# Mutations in a minibinder against a DsrH/TusB family protein

The target is a DsrH/TusB family sulfur metabolism protein from Methylicorpusculum.

Target sequence: MLHLVFESSPEPIVLERIDKGDDVVFIGMSVQRLISQAFKEKIRGLSKEIKWYALQDALLIHGIQPSEFPDNIEVIGYLDLIRLTTVNEVIHSWS

Starting minibinder sequence: SLHLSNASKEELIKIAEELVERYEKLQKEHPSRILRFISTRIFKLGLEQIKSVPDDPTSLENAQSILSILQRKIEEVEKKIEKEQ

Every structure and outcome here is computed, not measured: none of these binders has been made or tested, and all binding effects are predictions.

## Ile42Leu/Gln49Glu/Lys73Leu

What happens when three binder helix positions change together? Ile42 packs against the target's Leu4, Phe6, Tyr78 and Leu81, and its backbone hydrogen-bonds to Tyr78. Gln49 hydrogen-bonds to Asp57 and touches Tyr78. Lys73 lies on Thr85 and hydrogen-bonds to its backbone.

Result: Predicted affinity decreases sharply, and the starting design remains the best design so far. The variant has no reliable modelled placement, so its new contacts cannot be read. One possible factor is charge: Glu49 would face the target's acidic Asp57.

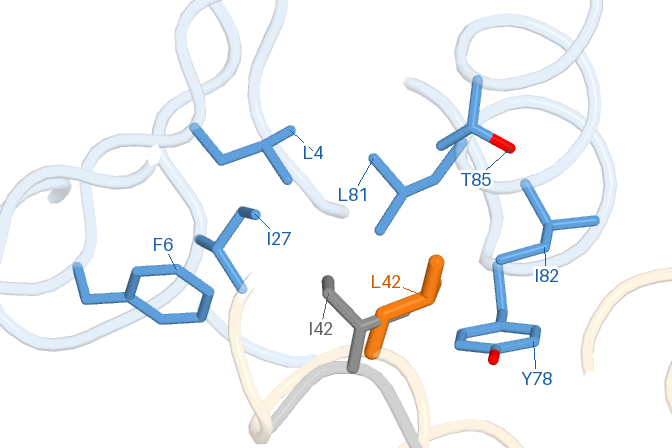
Ile42Leu, laid onto the earlier design's pose, near target residues Phe6, Tyr78 and Leu81; the old side chain is gray, the new one orange and the target's residues blue. Each close-up shows one of several predicted models, with close polar atoms joined by dashes; only those that persist from model to model count as bonds in the text.

## Leu45Met/Lys73Leu

Can Met45 and Leu73 work as a pair? In the starting design, Leu45 packs on the target's Tyr78, while Lys73 holds Thr85 through packing and a hydrogen bond to its backbone.

Result: This variant is also predicted to bind far more weakly, and it is not carried forward. Its position on the target is too uncertain to compare contacts. Leucine cannot replace the lysine's hydrogen bond, which may contribute, but the two mutations are not separated.

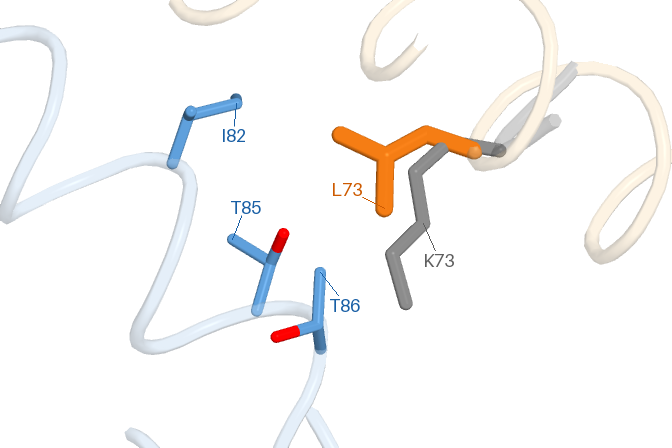
Lys73Leu, laid onto the earlier design's pose, beside target residues Ile82, Thr85 and Thr86.

## Leu35Phe/Leu45Ile

How does the interface respond to a larger residue at 35 and a reshaped one at 45? Leu35, in helix 2, shares a backbone-to-backbone hydrogen bond with the target's Ser93. Leu45, in helix 3, packs on Tyr78.

Result: Predicted binding is reduced, and the starting design still leads. Ile45 keeps its packing on Tyr78, but Phe35 has no lasting contact with the target. The lost hydrogen bond to Ser93 is a plausible reason.

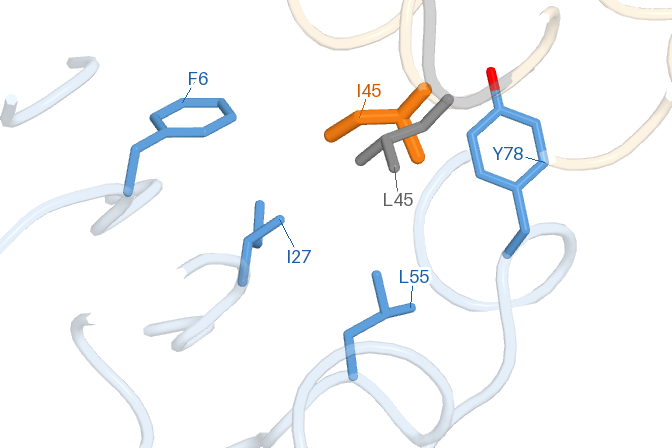
Leu45Ile near target residues Phe6, Ile27, Leu55 and Tyr78.

## Arg41Gln/Lys73Phe

What if one basic residue becomes neutral and another becomes aromatic? Arg41 packs on the target's Phe6 and forms a salt bridge with Glu7. Lys73 packs on Thr85 and hydrogen-bonds to its backbone.

Result: There is a large drop in predicted affinity, and the variant is set aside. No dependable pose emerges, so the new contacts stay unknown. Glutamine has no charge with which to pair Glu7, a likely cost, though Phe73 may matter as much.

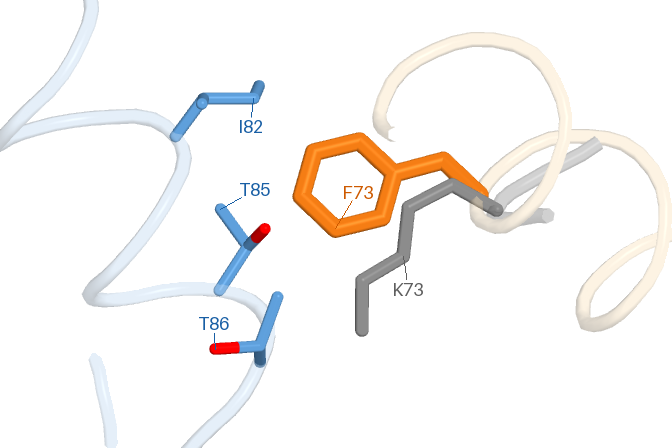
Lys73Phe, laid onto the earlier design's pose, beside target residues Ile82, Thr85 and Thr86.

## Ile42Leu/Leu45Met/Glu76Arg

Do Leu42 and Met45 fare differently alongside a charge reversal at 76? Ile42 packs on the target's Leu4, Phe6, Tyr78 and Leu81, and Leu45 on Tyr78. Glu76, in helix 4, makes no steady target contact.

Result: Predicted affinity increases, and this variant becomes the best design so far. Leu42 keeps Tyr78 and Leu81 but gives up Leu4 and Phe6. Met45 holds Tyr78 and adds Ile27, while Arg76 still lacks a steady contact. Elsewhere, Ile66 gains Leu79 and Lys73 gains a hydrogen bond to Thr85. Methionine's long, nonpolar chain may help it reach Ile27, but the gain belongs to the set.

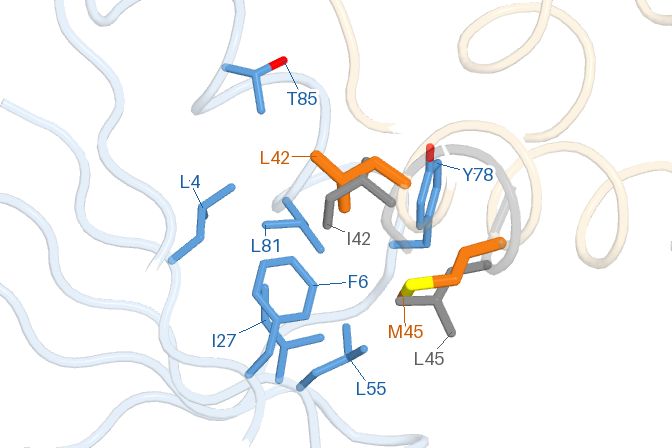
Ile42Leu and Leu45Met near target residues Phe6, Ile27, Tyr78 and Leu81.

## Ile66Ala/Ile69Leu

How much does the shape of two helix 4 isoleucines matter? Ile66 packs on the target's Tyr78 and Leu79, and Ile69 on Ile82 and Thr86.

Result: Predicted binding is much reduced, so both isoleucines stay. The variant cannot be placed with confidence. Alanine offers far less nonpolar surface than isoleucine, a probable weakness at 66; the share owed to Leu69 is unclear.

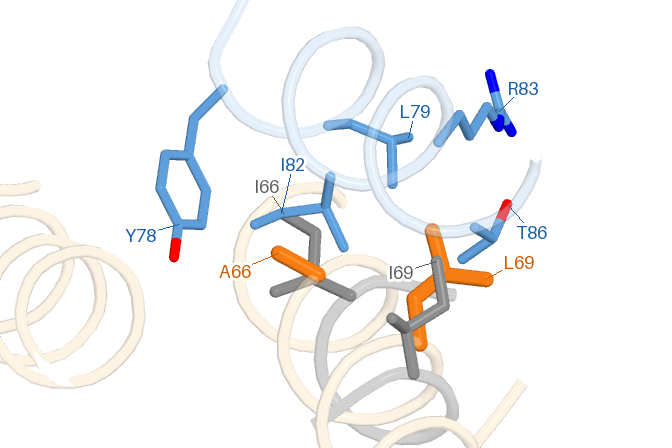
Ile66Ala and Ile69Leu near target residues Tyr78, Leu79, Ile82 and Thr86.

## Gln49Glu/Ser65Glu

What do two new acidic residues do? Gln49 hydrogen-bonds to the target's Asp57 and packs on Tyr78. Ser65, in helix 4, packs on Leu79.

Result: Predicted affinity improves, and the pair is carried forward. Glu65 keeps Leu79 and forms a salt bridge with the target's Arg83, while Ile66 lets go of Leu79. Glu49 still packs on Tyr78 but now sits near Asp57, a like charge. The new salt bridge probably outweighs that repulsion.

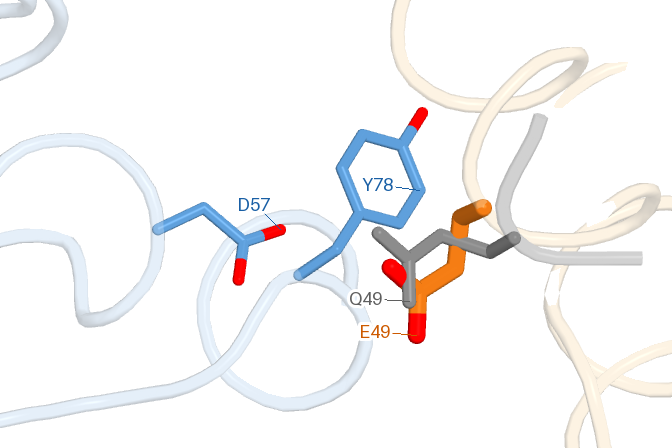
Gln49Glu beside target residues Asp57 and Tyr78.

## Asn62His/Ile69Thr

Can helix 4 take an aromatic residue at 62 and a more polar one at 69? Asn62 packs on the target's Leu79, and Ile69 on Ile82 and Thr86.

Result: The predicted loss is large, and the variant is dropped. His62 still packs on Leu79. Thr69 keeps Ile82 but loses Thr86, which fits threonine being smaller and less greasy than isoleucine.

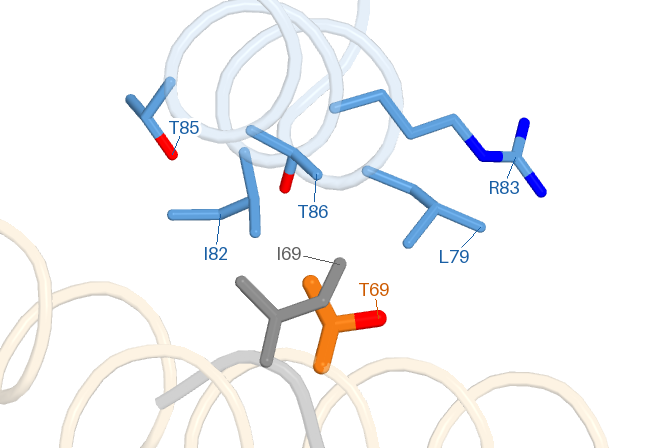
Ile69Thr near target residues Leu79, Ile82, Thr85 and Thr86.

## Lys73Leu/Val77Tyr

What does Leu73 do in this newer background, joined by Tyr77? Lys73 packs on the target's Thr85 and hydrogen-bonds to both its side chain and its backbone. Val77 has no steady target contact.

Result: Predicted binding is improved, giving a new best design so far. Leu73 keeps the packing on Thr85 without the hydrogen bonds, and Tyr77 grazes Ile91. Phe37 and Gly46 gain backbone hydrogen bonds to Ser93 and Tyr78, and Ser39 packs on Phe6 again. These gains may offset the lost lysine bonds. Leu73 sat in two weaker variants earlier, so its value seems to depend on its surroundings.

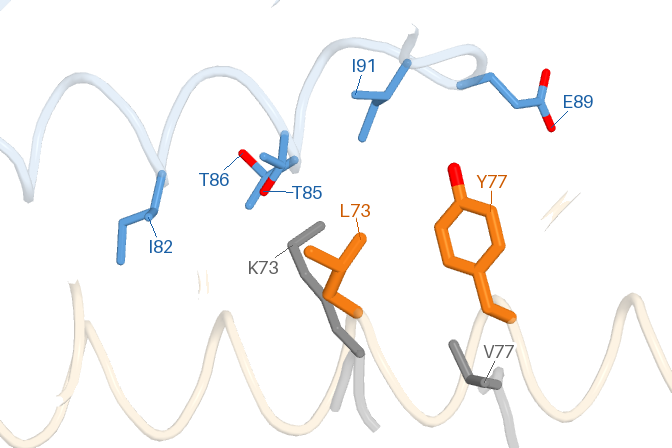
Lys73Leu and Val77Tyr near target residues Ile82, Thr85, Thr86 and Ile91.

## Arg41Tyr/Arg76Asn

Can smaller or uncharged groups stand in for two arginines? Arg41 packs on the target's Phe6 and pairs with Glu7. Arg76 now hydrogen-bonds to the backbones of Thr85 and Asn88.

Result: Predicted affinity decreases, and both arginines are retained. Tyr41 packs on Phe6 and Ile27 but cannot form the salt bridge. Asn76 has no steady contact, and Met45 loses Ile27. The missing charge at 41 and the shorter side chain at 76 are both plausible causes.

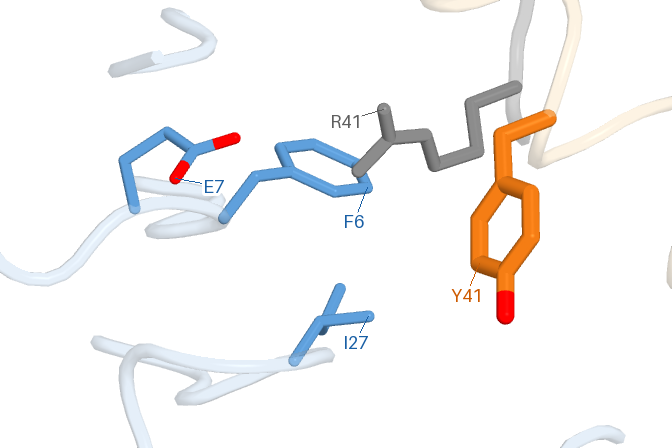
Arg41Tyr beside target residues Phe6, Glu7 and Ile27.

## Lys25Arg/Arg36Gly/Ile38Gly

What happens when two glycines enter the region around the binder's loop? Neither Lys25 nor Arg36 steadily touches the target. Ile38 packs on Ile91.

Result: Predicted binding is essentially unchanged, and the best design so far is kept. Arg25 remains out of contact, Gly36 lightly meets His92 and Ser93, and Gly38 loses Ile91. Ser39 also loses Phe6. The lost packing would suggest a penalty, so the contacts do not explain the even outcome.

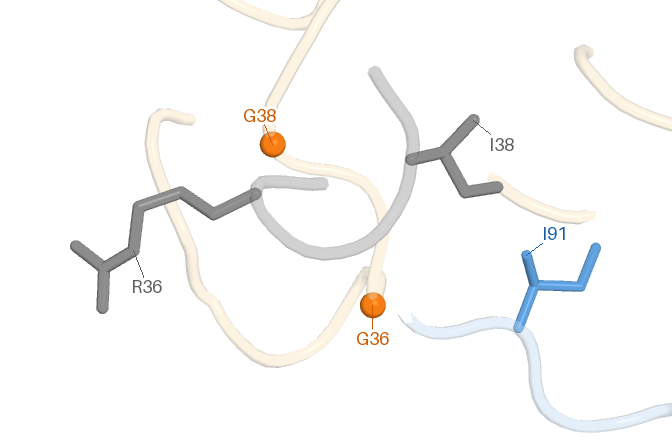
Arg36Gly and Ile38Gly near target residue Ile91, with the old binder laid onto the new pose.

## Arg36Gly/Ile38Gly

And the two glycines without the change at 25? Again, Arg36 starts without a steady contact and Ile38 packs on the target's Ile91.

Result: No clear change in predicted affinity appears, and the best design so far stays in place. Gly36 brushes Ile91 and Gly38 brushes Ser93, while Phe37 loses a backbone hydrogen bond to Ser93 and Ser39 loses Phe6. Since the outcome matches the previous variant's, Lys25Arg seems to add little. Why the losses cost so little is unclear.

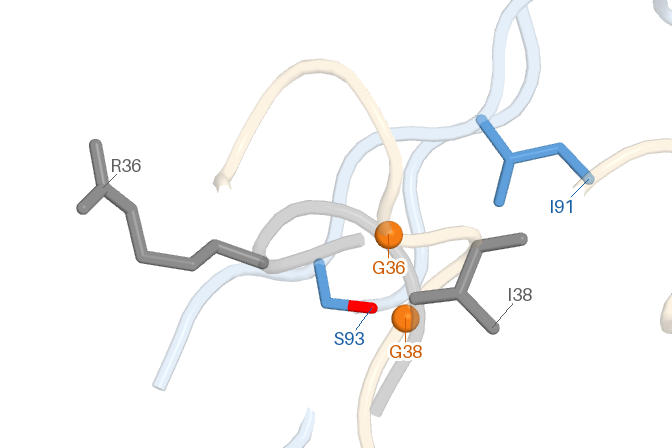
Arg36Gly and Ile38Gly near target residues Ile91 and Ser93.

## Glu65Asp/Arg76Met

Does a shorter acid at 65 serve as well, with a nonpolar chain at 76? Glu65 packs on the target's Leu79 and pairs with Arg83. Arg76 hydrogen-bonds to the backbones of Thr85 and Asn88.

Result: The variant is predicted to bind less well and is not adopted. Asp65 keeps the salt bridge but loses Leu79, consistent with its shorter chain. Met76 cannot replace the arginine's hydrogen bonds and has no steady contact. Phe37 gains packing on Ile91, evidently not enough to compensate.

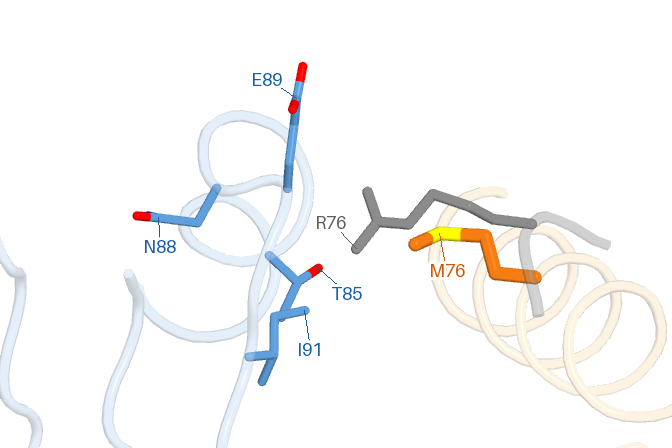
Arg76Met near target residues Thr85, Asn88, Glu89 and Ile91.

## Arg41Gln/Glu49Met

What if the charges at 41 and 49 both disappear? Arg41 packs on the target's Phe6 and pairs with Glu7. Glu49 packs on Tyr78 close to the like-charged Asp57.

Result: Predicted affinity falls, and the best design so far is unchanged. Gln41 still packs on Phe6, and Met49 on Tyr78. Removing the repulsion near Asp57 does not rescue the variant, so the lost salt bridge to Glu7 is the likelier cause.

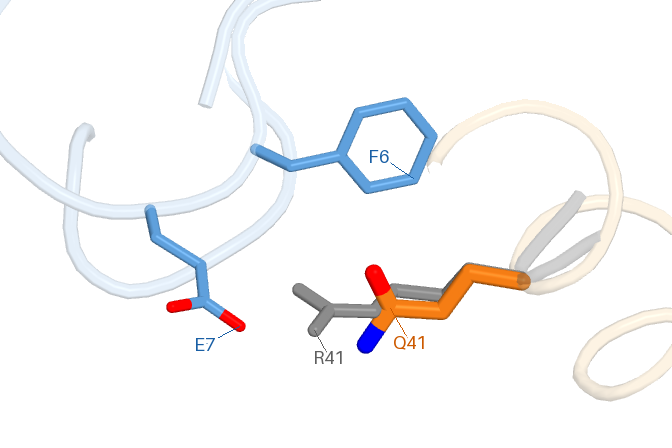
Arg41Gln beside target residues Phe6 and Glu7.

## Phe37His/Tyr77Asp

How do two aromatic positions respond to more polar residues? Phe37 packs on the target's His92 and hydrogen-bonds through its backbone to Ser93. Tyr77 only grazes Ile91.

Result: Predicted binding holds level, so the variant does not replace the best design so far. His37 keeps a backbone hydrogen bond to Ser93 and its side chain gains one to the backbone of Ile91, which may balance the lost packing. Asp77 has no steady contact, and Arg76 loses its hydrogen bonds to Thr85 and Asn88.

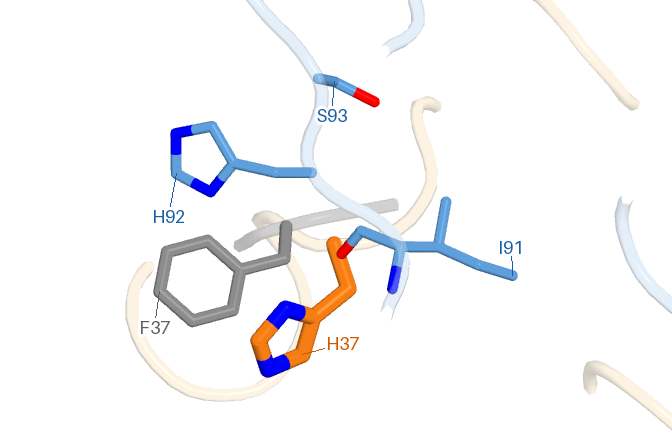
Phe37His near target residues Ile91, His92 and Ser93.

## Leu70Arg/Leu73Phe

Can helix 4 carry a charge at 70 and a ring at 73? Leu70 lightly touches the target's Tyr78, and Leu73 packs on Thr85.

Result: A steep fall in predicted affinity rules the variant out. No trustworthy pose is available. Arginine's charge may suit this largely nonpolar stretch poorly, though Phe73 could share the blame.

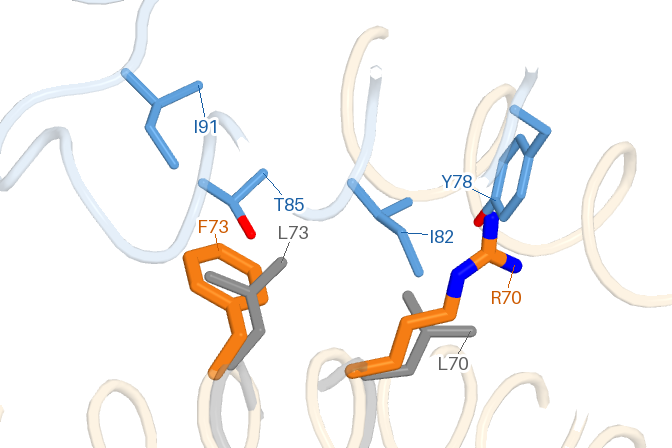
Leu70Arg and Leu73Phe, laid onto the earlier design's pose, near target residues Tyr78, Ile82, Thr85 and Ile91.

## Gly46Met/Tyr77Val

What does a side chain at 46 do, with valine back at 77? Gly46 hydrogen-bonds through its backbone to the target's Tyr78, and Tyr77 skims Ile91.

Result: Predicted binding is far weaker, and neither mutation is kept. The variant's placement is unreliable. Val77 was present in earlier, better-placed designs, though beside Lys73, so the added bulk of Met46 is the stronger suspect.

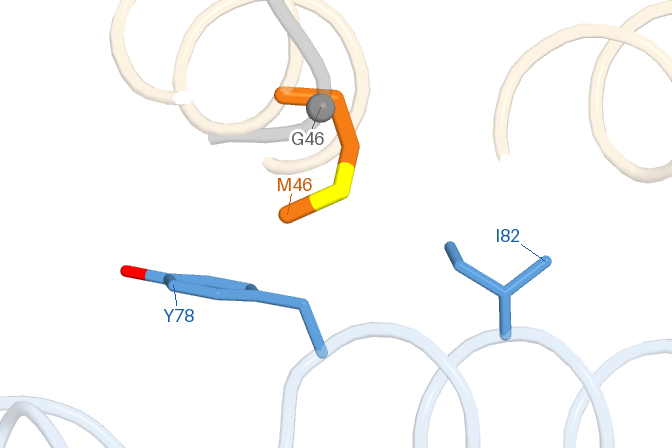
Gly46Met near target residues Tyr78 and Ile82.

## Glu65His/Tyr77Phe

Can histidine take over from Glu65 while Tyr77 loses its hydroxyl? Glu65 packs on the target's Leu79 and pairs with Arg83. Tyr77 makes slight contact with Ile91.

Result: Predicted affinity declines, and the best design so far stands. His65 makes only passing contact with Leu79 and Arg83, and Phe77 has no steady contact. Losing the negative charge opposite Arg83 is the likely reason.

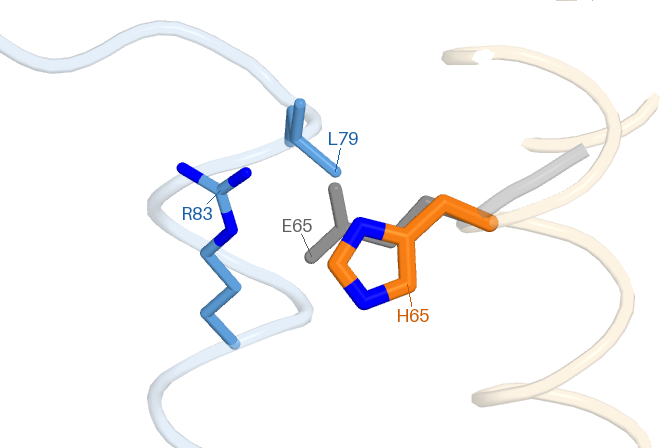
Glu65His beside target residues Leu79 and Arg83.

## The final design

The overall best is the Lys73Leu/Val77Tyr variant, which also carries Ile42Leu, Leu45Met, Gln49Glu, Ser65Glu and Glu76Arg. Its predicted affinity is far higher than the starting design's, and its modelled interface is confident.

Final sequence: SLHLSNASKEELIKIAEELVERYEKLQKEHPSRILRFISTRLFKMGLEEIKSVPDDPTSLENAQEILSILQRLIERYEKKIEKEQ

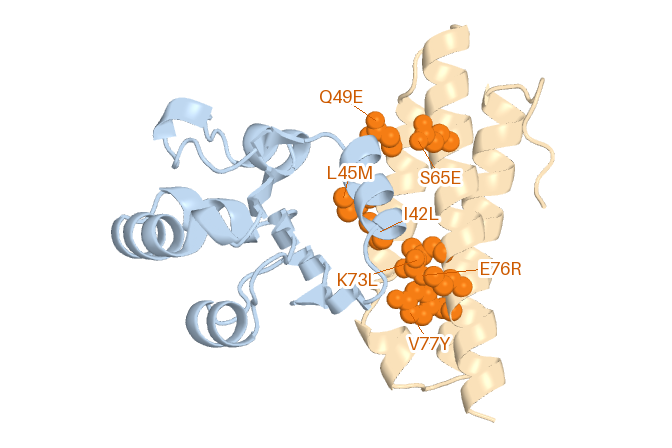
The whole final complex, with the target in pale blue, the binder in pale orange and the side chains that differ from the start as orange spheres.

## What this target wants from a binder

The predictions favor a nonpolar core on binder helices 3 and 4, set against the target's Tyr78, Leu81 and Ile82. Leu42, Met45, Ile66 and Ile69 supply it; trimming 66 or altering 69 appears only in weaker variants. Gly46 is best left small, and a charge at 70 looks risky.

Around this core, charge should be matched. Arg41 suits Glu7, and every replacement tried there accompanies a loss. Glu65 suits Arg83 while also covering Leu79, which aspartate does not manage. Glu49 is tolerated near Asp57, but its own benefit is unproven.

At 73, leucine works in the final setting, whereas phenylalanine appears only in much weaker variants. Arg76 can hold the backbones of Thr85 and Asn88, yet one variant loses those bonds at no predicted cost, so its importance is uncertain.

Near Ser93, backbone hydrogen bonds from the binder recur, and side chains seem less critical: glycines at 36 and 38 are tolerated, as is histidine at 37 alongside Asp77. Most mutations were tried in company, so these preferences are best treated as predictions to test one at a time.